Side-chain swaps in a minibinder against a cyanobacterial response regulator

The binder covered a mostly helical surface on a response regulator from Cyanobacteriota, where leucines, isoleucines and an alanine lay among acidic side chains.

Target sequence: MCNSTIPHKGLRVLVVDSDLDSRELLIALFDGYEIETVTATCVSESLEAMQNTLPDLLISEIALPIEDGYTLMRKVQAFETNHRVRIPAIALTARTGNENRAQALAAGFCRHLPKPLDIDELIAAVACITEPNQEVAASTCS

Starting binder, 71 residues: MSAEERRRERYREAIKVLIKRYYESGGAIEPDEYLDRLKREFNLSDEELEEFLRDMGRRLYEVFKRRAARR

The two are predicted to dock like this:
């Protein structure tokens, strides 16, 4: 059980979404929490960003161009294995409903959050997943 | 809490309100209307609103402008 509702300052989040407005909204939101946000528009850009600067958390759409968010998760998992790191992931997506949620969780996303964004739900999920002494993030992701 | 920390917290809450209103309206409310509502709701002076827009508030304003232009 997570007790934190405010994310830790200094976190680095990688946001993957092809929609400019979605990326810009999250950058602004996370700046208010002193969270560094890096963005990518597709799977290949995401992997480049991860190699340049290891994120503490991945937030990704599932509907991405060329390769979808499920393919991204498989590649993130390979990256985690090769570099011996953990990158918990949240799906923030218009692909909603029970089937899509089950698929996202089975693919390794720690959370499946629907669009339109519920800010409080996202912030709480980020705080929960990135809590420094929390075994839940380690056991439920990657 | 320092004055800078209080200012940051206020901006965080204002950003959250703007994003929430954007989604609640489906992007239908004009960007300046959002800012006018925010100013009234938080009792912001013109100076405080300008300070907000200097940082991440400007980024949100541009999002709202792009959405309005697509209508």
């Amino acid at each position: 059980m997570c007790n934190s509702t405010i994310p830790h300052k200094g976190l680095r989040v990688l946001v993957v979404d092809s929609d400019l407005d979605s990326r810009e909204l999250l950058i602004a939101l996370f700046d208010g929490y002193e969270i560094e946000t890096v963005t990518a528009t597709c799977v290949s850009e995401s992997l480049e960003a991860m190699q340049n600067t290891l994120p503490d958390l991945l937030i990704s759409e599932i509907a991405l161009p060329i390769e979808d968010g499920y393919t991204l998760m498989r590649k993130v998992q390979a990256f985690e294995t090769n570099h011996r790191v953990r990158i918990p992931a949240i799906a923030l997506t218009a692909r909603t409903g029970n089937e899509n949620r089950a698929q996202a969780l089975a693919a390794g996303f720690c959370r499946h959050l629907p669009k339109p964004l519920d800010i409080d739900e996202l912030i709480a999920a980020v705080a929960c997943i990135t809590e420094p002494n929390q075994e839940v993030a380690a056991s439920t992701c990657s | 809490m320092s004055a800078e920390e209080r200012r940051r917290e206020r901006y965080r809450e204002a950003i959250k309100v703007l994003i929430k209103r954007y989604y609640e309206s489906g992007g239908a409310i004009e960007p300046d209307e959002y800012l006018d509502r925010l100013k009234r709701e938080f009792n912001l002076s013109d100076e405080e609103l300008e300070e907000f827009l200097r940082d991440m508030g400007r980024r949100l304003y541009e999002v709202f402008k792009r959405r309005a232009a697509r209508r």

All structures and binding outcomes here came from computer prediction, and none from experiment. Each step made one or two swaps in the parent, the best design up to that point.

Step 1. E51G left predicted affinity about the same. Neither the glutamate nor the glycine at this position in binder helix 3 made steady contact with the target, so there was little interaction to lose. The starting design remained the parent.

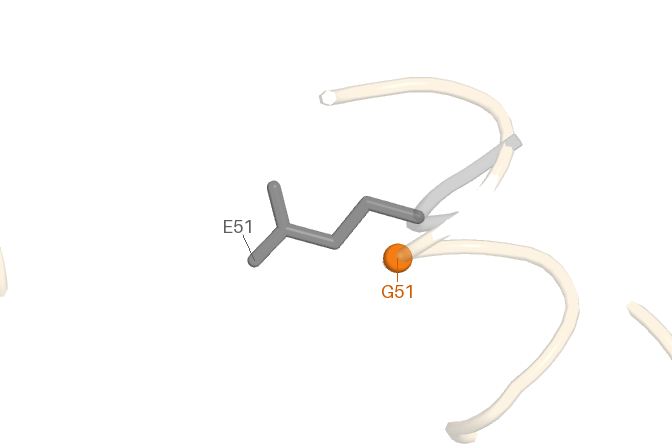
E51G has no target residue near enough to draw; close-ups show the old side chain in gray, the new one in orange and any target residues in blue. In every panel, a dashed line is a polar contact in that particular model; the discussion ignores those that don't recur across predictions.

Step 2. M56E/L60A decreased predicted affinity sharply and was discarded. In binder helix 3, M56 had grazed target A28 and D31, while L60 had rested on target L25 and A28. The variant could not be placed reliably on the target. Lost nonpolar packing or a new negative charge near target D31 could have been responsible, but the swaps were not tested separately.

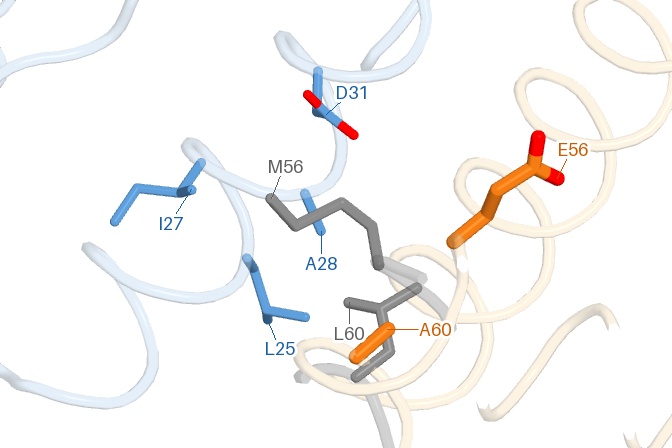
M56E/L60A with target L25, I27, A28 and D31.

Step 3. Y23W made no appreciable difference to predicted affinity. The tyrosine in binder helix 1 had touched target L25, P116 and L117, whereas tryptophan kept only L25. Its larger ring may have made up for the missing contacts, but the parent kept tyrosine.

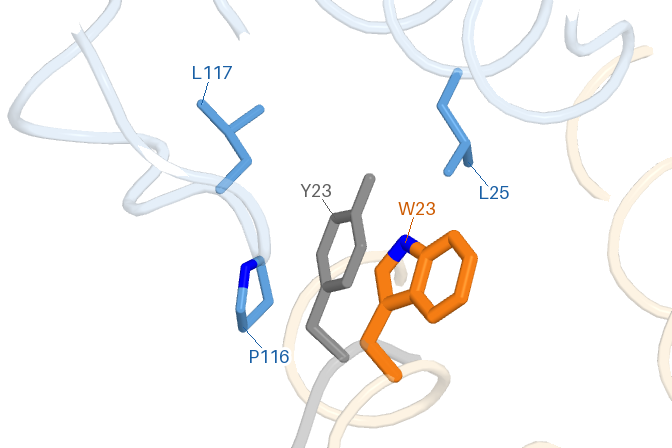
Y23W with target L25, P116 and L117.

Step 4. With R66Y, predicted affinity decreased greatly. The arginine in binder helix 3 had lain against target L20 and formed a salt bridge with target D21. Tyrosine cannot supply that positive charge, which may be why no dependable binding arrangement emerged. Arginine stayed.

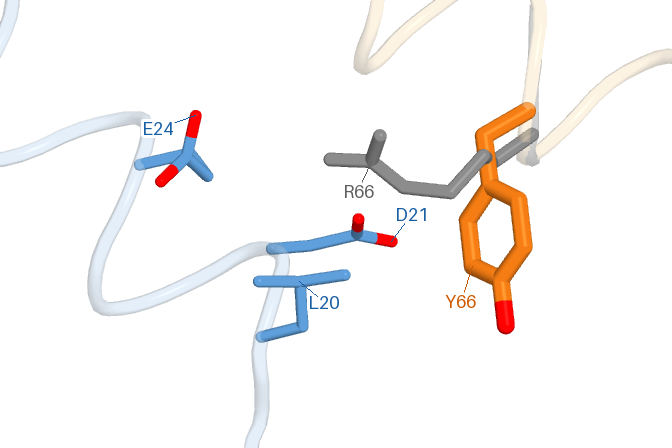
R66Y, overlaid on the parent's pose, with target L20, D21 and E24.

Step 5. V63K caused a large decrease in predicted affinity and was dropped. The valine in binder helix 3 had fitted against target D21 and E24. Although lysine might seem a natural partner for these acids, the binder's placement became uncertain, suggesting that the site suited a compact side chain better than a long, charged one.

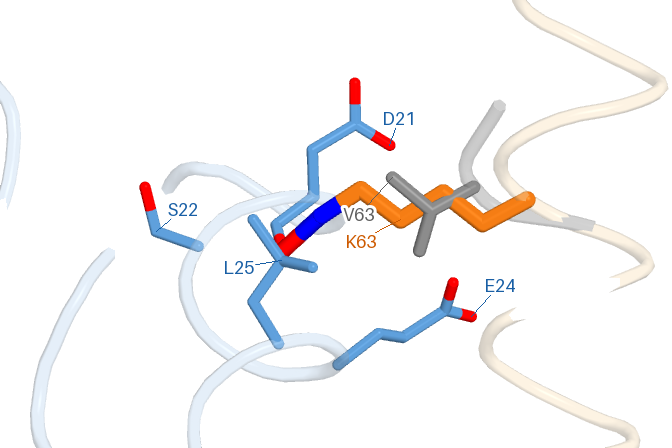
V63K with target D21, S22, E24 and L25.

Step 6. Predicted affinity decreased steeply with I15F. The isoleucine in binder helix 1 had only brushed target A28 and L29, and the variant had no well-defined position on the target. A rigid aromatic ring may have crowded the facing helices. The parent was unchanged.

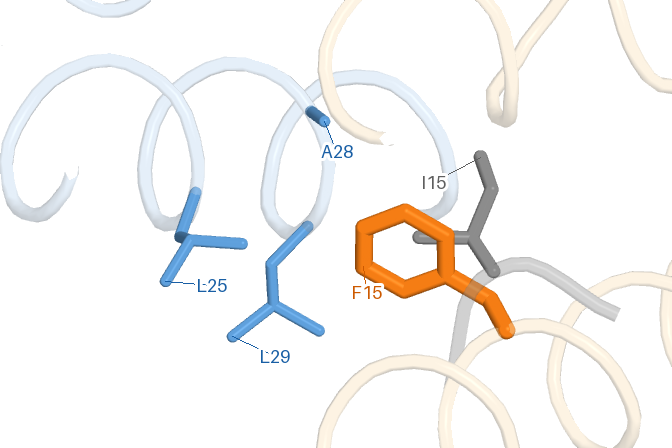
I15F with target L25, A28 and L29.

Step 7. R8F left predicted affinity essentially level and was not kept. In binder helix 1, the arginine's faint contacts with target D31 and E34 gave way to a ring resting on target G32, apparently an even exchange.

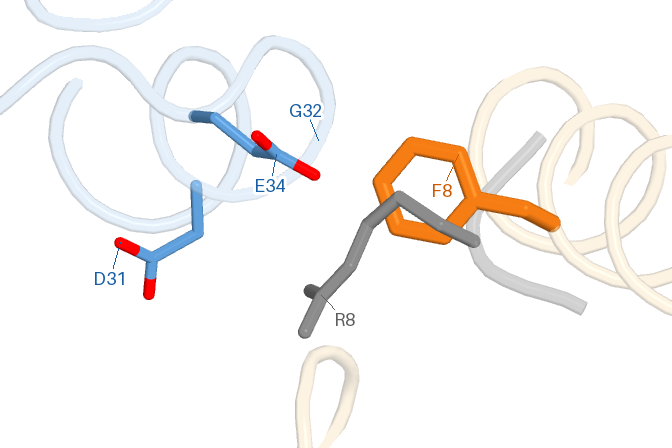
R8F with target D31, G32 and E34.

Step 8. After I15L, predicted affinity held roughly steady. Leucine settled against target L29 more firmly than isoleucine had, and binder R67 gained a salt bridge to target D21. However, binder L60 lost its contact with target A28, as did binder V63 with target D21. Gains and losses may have cancelled, and the parent stood.

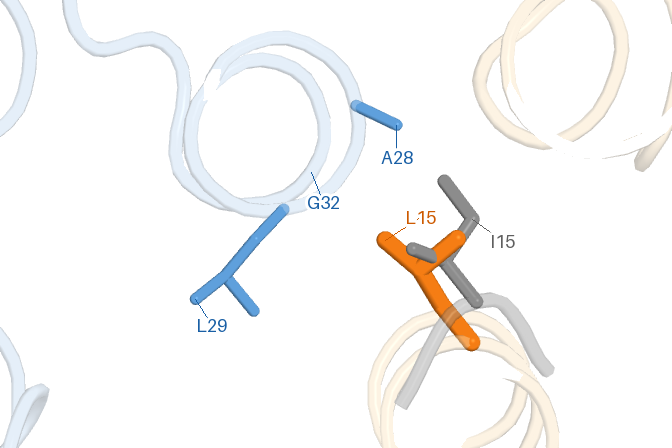
I15L with target A28, L29 and G32.

Step 9. L60I increased predicted affinity and gave a new parent. Both side chains lay against target L25 and A28, so the contacts alone did not explain the gain. Isoleucine branches closer to the backbone and may have matched this nonpolar patch more closely.

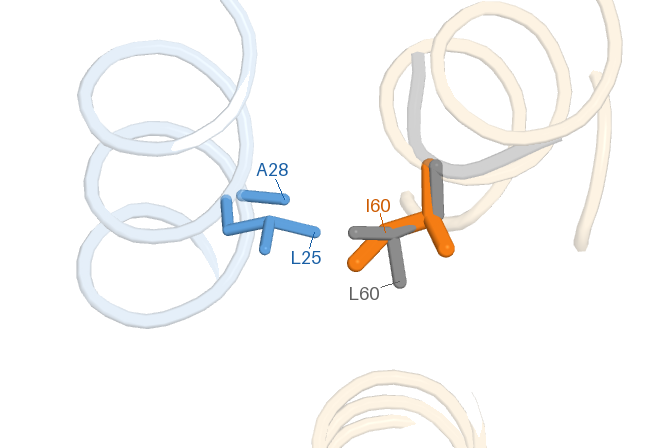
L60I with target L25 and A28.

Step 10. R59A decreased predicted affinity and was set aside. The arginine in binder helix 3 had stretched across target E24, I27 and A28, forming a salt bridge with E24. Alanine touched only E24 and had no charge to pair with it. A new contact between binder I15 and target L29 evidently did not compensate.

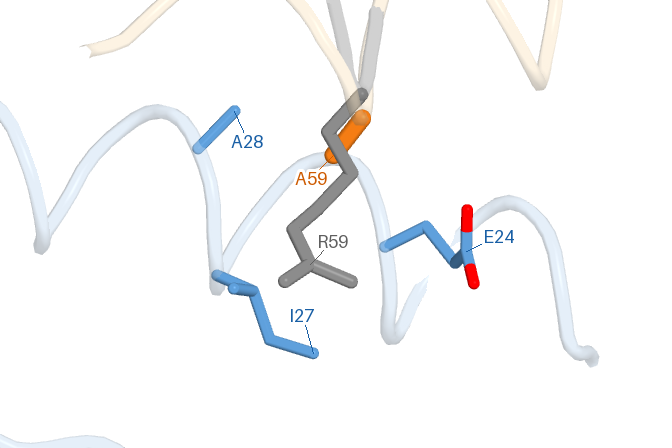
R59A with target E24, I27 and A28.

Step 11. Predicted affinity increased with K16F, which was carried forward. The lysine in binder helix 1 had touched target I119 and formed a salt bridge with target D120. Phenylalanine lay against both and also reached target L29. Binder K20 took over the salt bridge, and both it and binder Y23 gained contact with target I119. Broader nonpolar packing with the charge pair preserved probably outweighed the losses: binder R12 against target Y33, binder Y23 against target P116, and a hydrogen bond from binder Y22 to target D21.

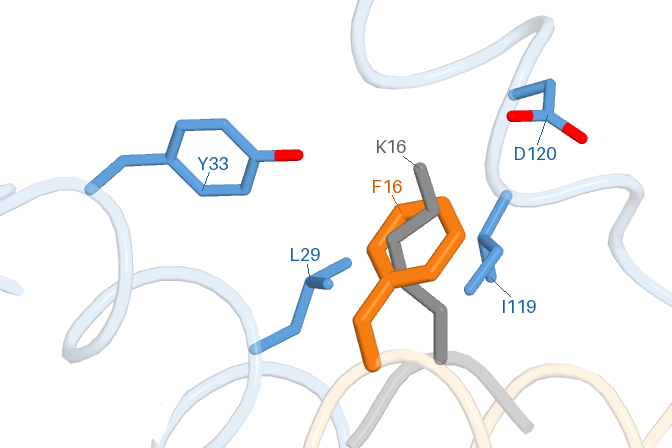
K16F with target L29, Y33, I119 and D120.

Step 12. I15S/D55K increased predicted affinity, and both swaps entered the parent. Serine gave up the isoleucine's contact with target A28. In binder helix 3, lysine lightly touched target D31, where aspartate had made no lasting contact. Binder R59 gained contact with target A28, while binder M56 came away from target I27, A28 and D31. Replacing a negative charge with a positive one near an acidic surface was plausibly helpful, but neither swap could be credited alone.

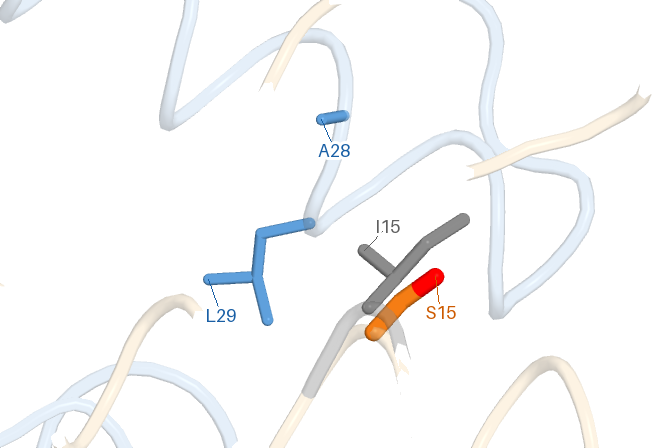
I15S with target A28 and L29.

Step 13. I29L brought an increase in predicted affinity and was retained. This position lay in a binder loop and had no steady contact with the target before or after, so the contacts offered no explanation.

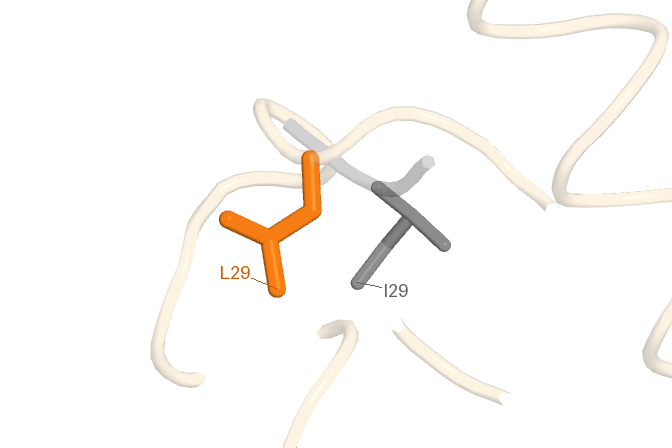
I29L, with no target residue close enough to be shown.

Step 14. R59E decreased predicted affinity markedly, and no reliable bound arrangement was found. The arginine had covered target I27 and A28 while pairing with target E24. Glutamate would have set like charges together, a likely reason why it did more harm than alanine had in an earlier parent. Arginine was kept.

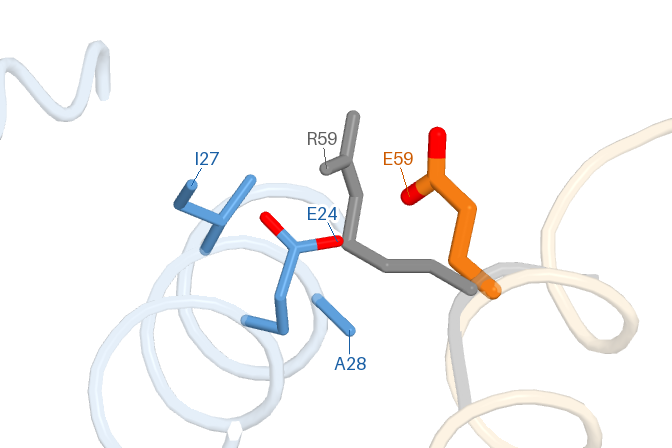
R59E, overlaid on the parent's pose, with target E24, I27 and A28.

Step 15. S15T produced a large decrease in predicted affinity, so serine stayed. Threonine skimmed target A28 and L29, which serine had not steadily touched, and binder I60 gained contact with target L25. These contacts did not account for the loss. Nor did size alone, since the larger isoleucine and leucine had been tolerated here in an earlier background.

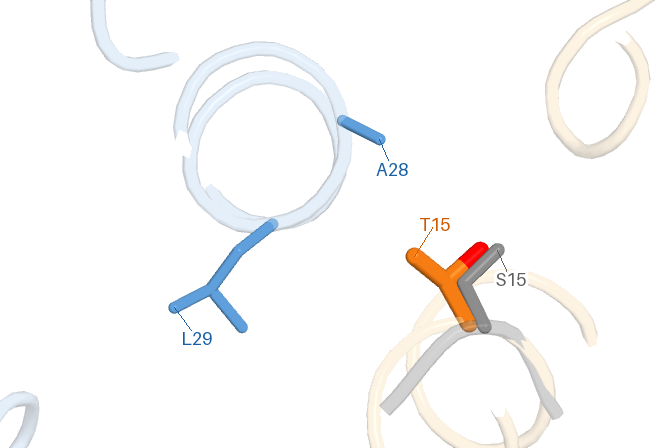
S15T with target A28 and L29.

Step 16. With F16D, predicted affinity decreased, and the parent was retained. The ring had spanned target L29, Y33, I119 and D120. Aspartate formed a hydrogen bond to Y33 but touched only Y33 and I119, and binder I19 also lost contact with target I119. Reduced nonpolar coverage and a negative charge near target D120 probably cost more than the hydrogen bond returned.

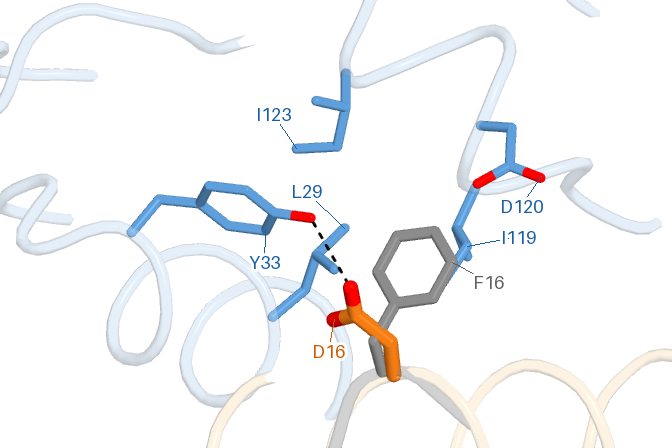
F16D with target L29, Y33, I119, D120 and I123.

The best design overall arose in step 13 and carried I15S/K16F/I29L/D55K/L60I. Its predicted affinity was far higher than that of the starting binder, and its interface was modelled with confidence.

Final binder: MSAEERRRERYREASFVLIKRYYESGGALEPDEYLDRLKREFNLSDEELEEFLRKMGRRIYEVFKRRAARR

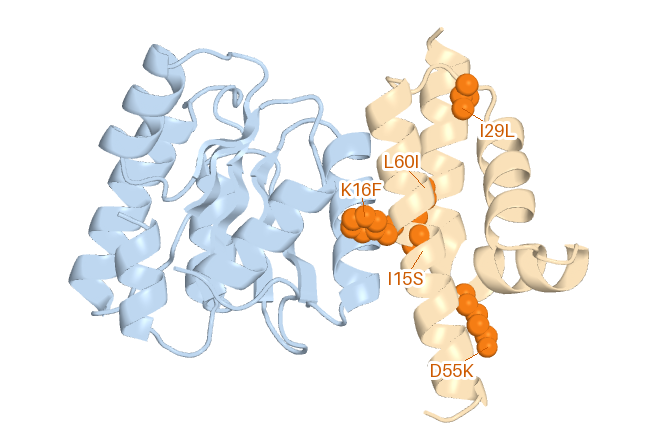
The whole final complex, with the target in pale blue, the binder in pale orange and side chains that differ from the start as orange spheres.

Against this target, the predictions favored nonpolar packing flanked by positive charges. Binder F16, I19, Y22, Y23, I60 and V63 together covered target L25, A28, L29 and I119. Phenylalanine did better than either charged residue at binder position 16, isoleucine better than leucine at 60, and valine far better than lysine at 63. Around this core, binder R59 paired with target E24, binder R66 and R70 with target D21, and binder K20 with target D120. The roles of binder I19, K20, Y22 and R70 rested on modelled contacts alone, as none was swapped. Away from the main contacts, the predictions also favored binder S15 and K55 as a pair, and leucine at loop position 29.

The predictions argued against replacing binder R59 or R66, putting an acid at 16 or 59 or a lysine at 63, and combining M56E with L60A. Binder position 15 called for care despite its slight contacts, because both phenylalanine and threonine there sharply decreased predicted affinity.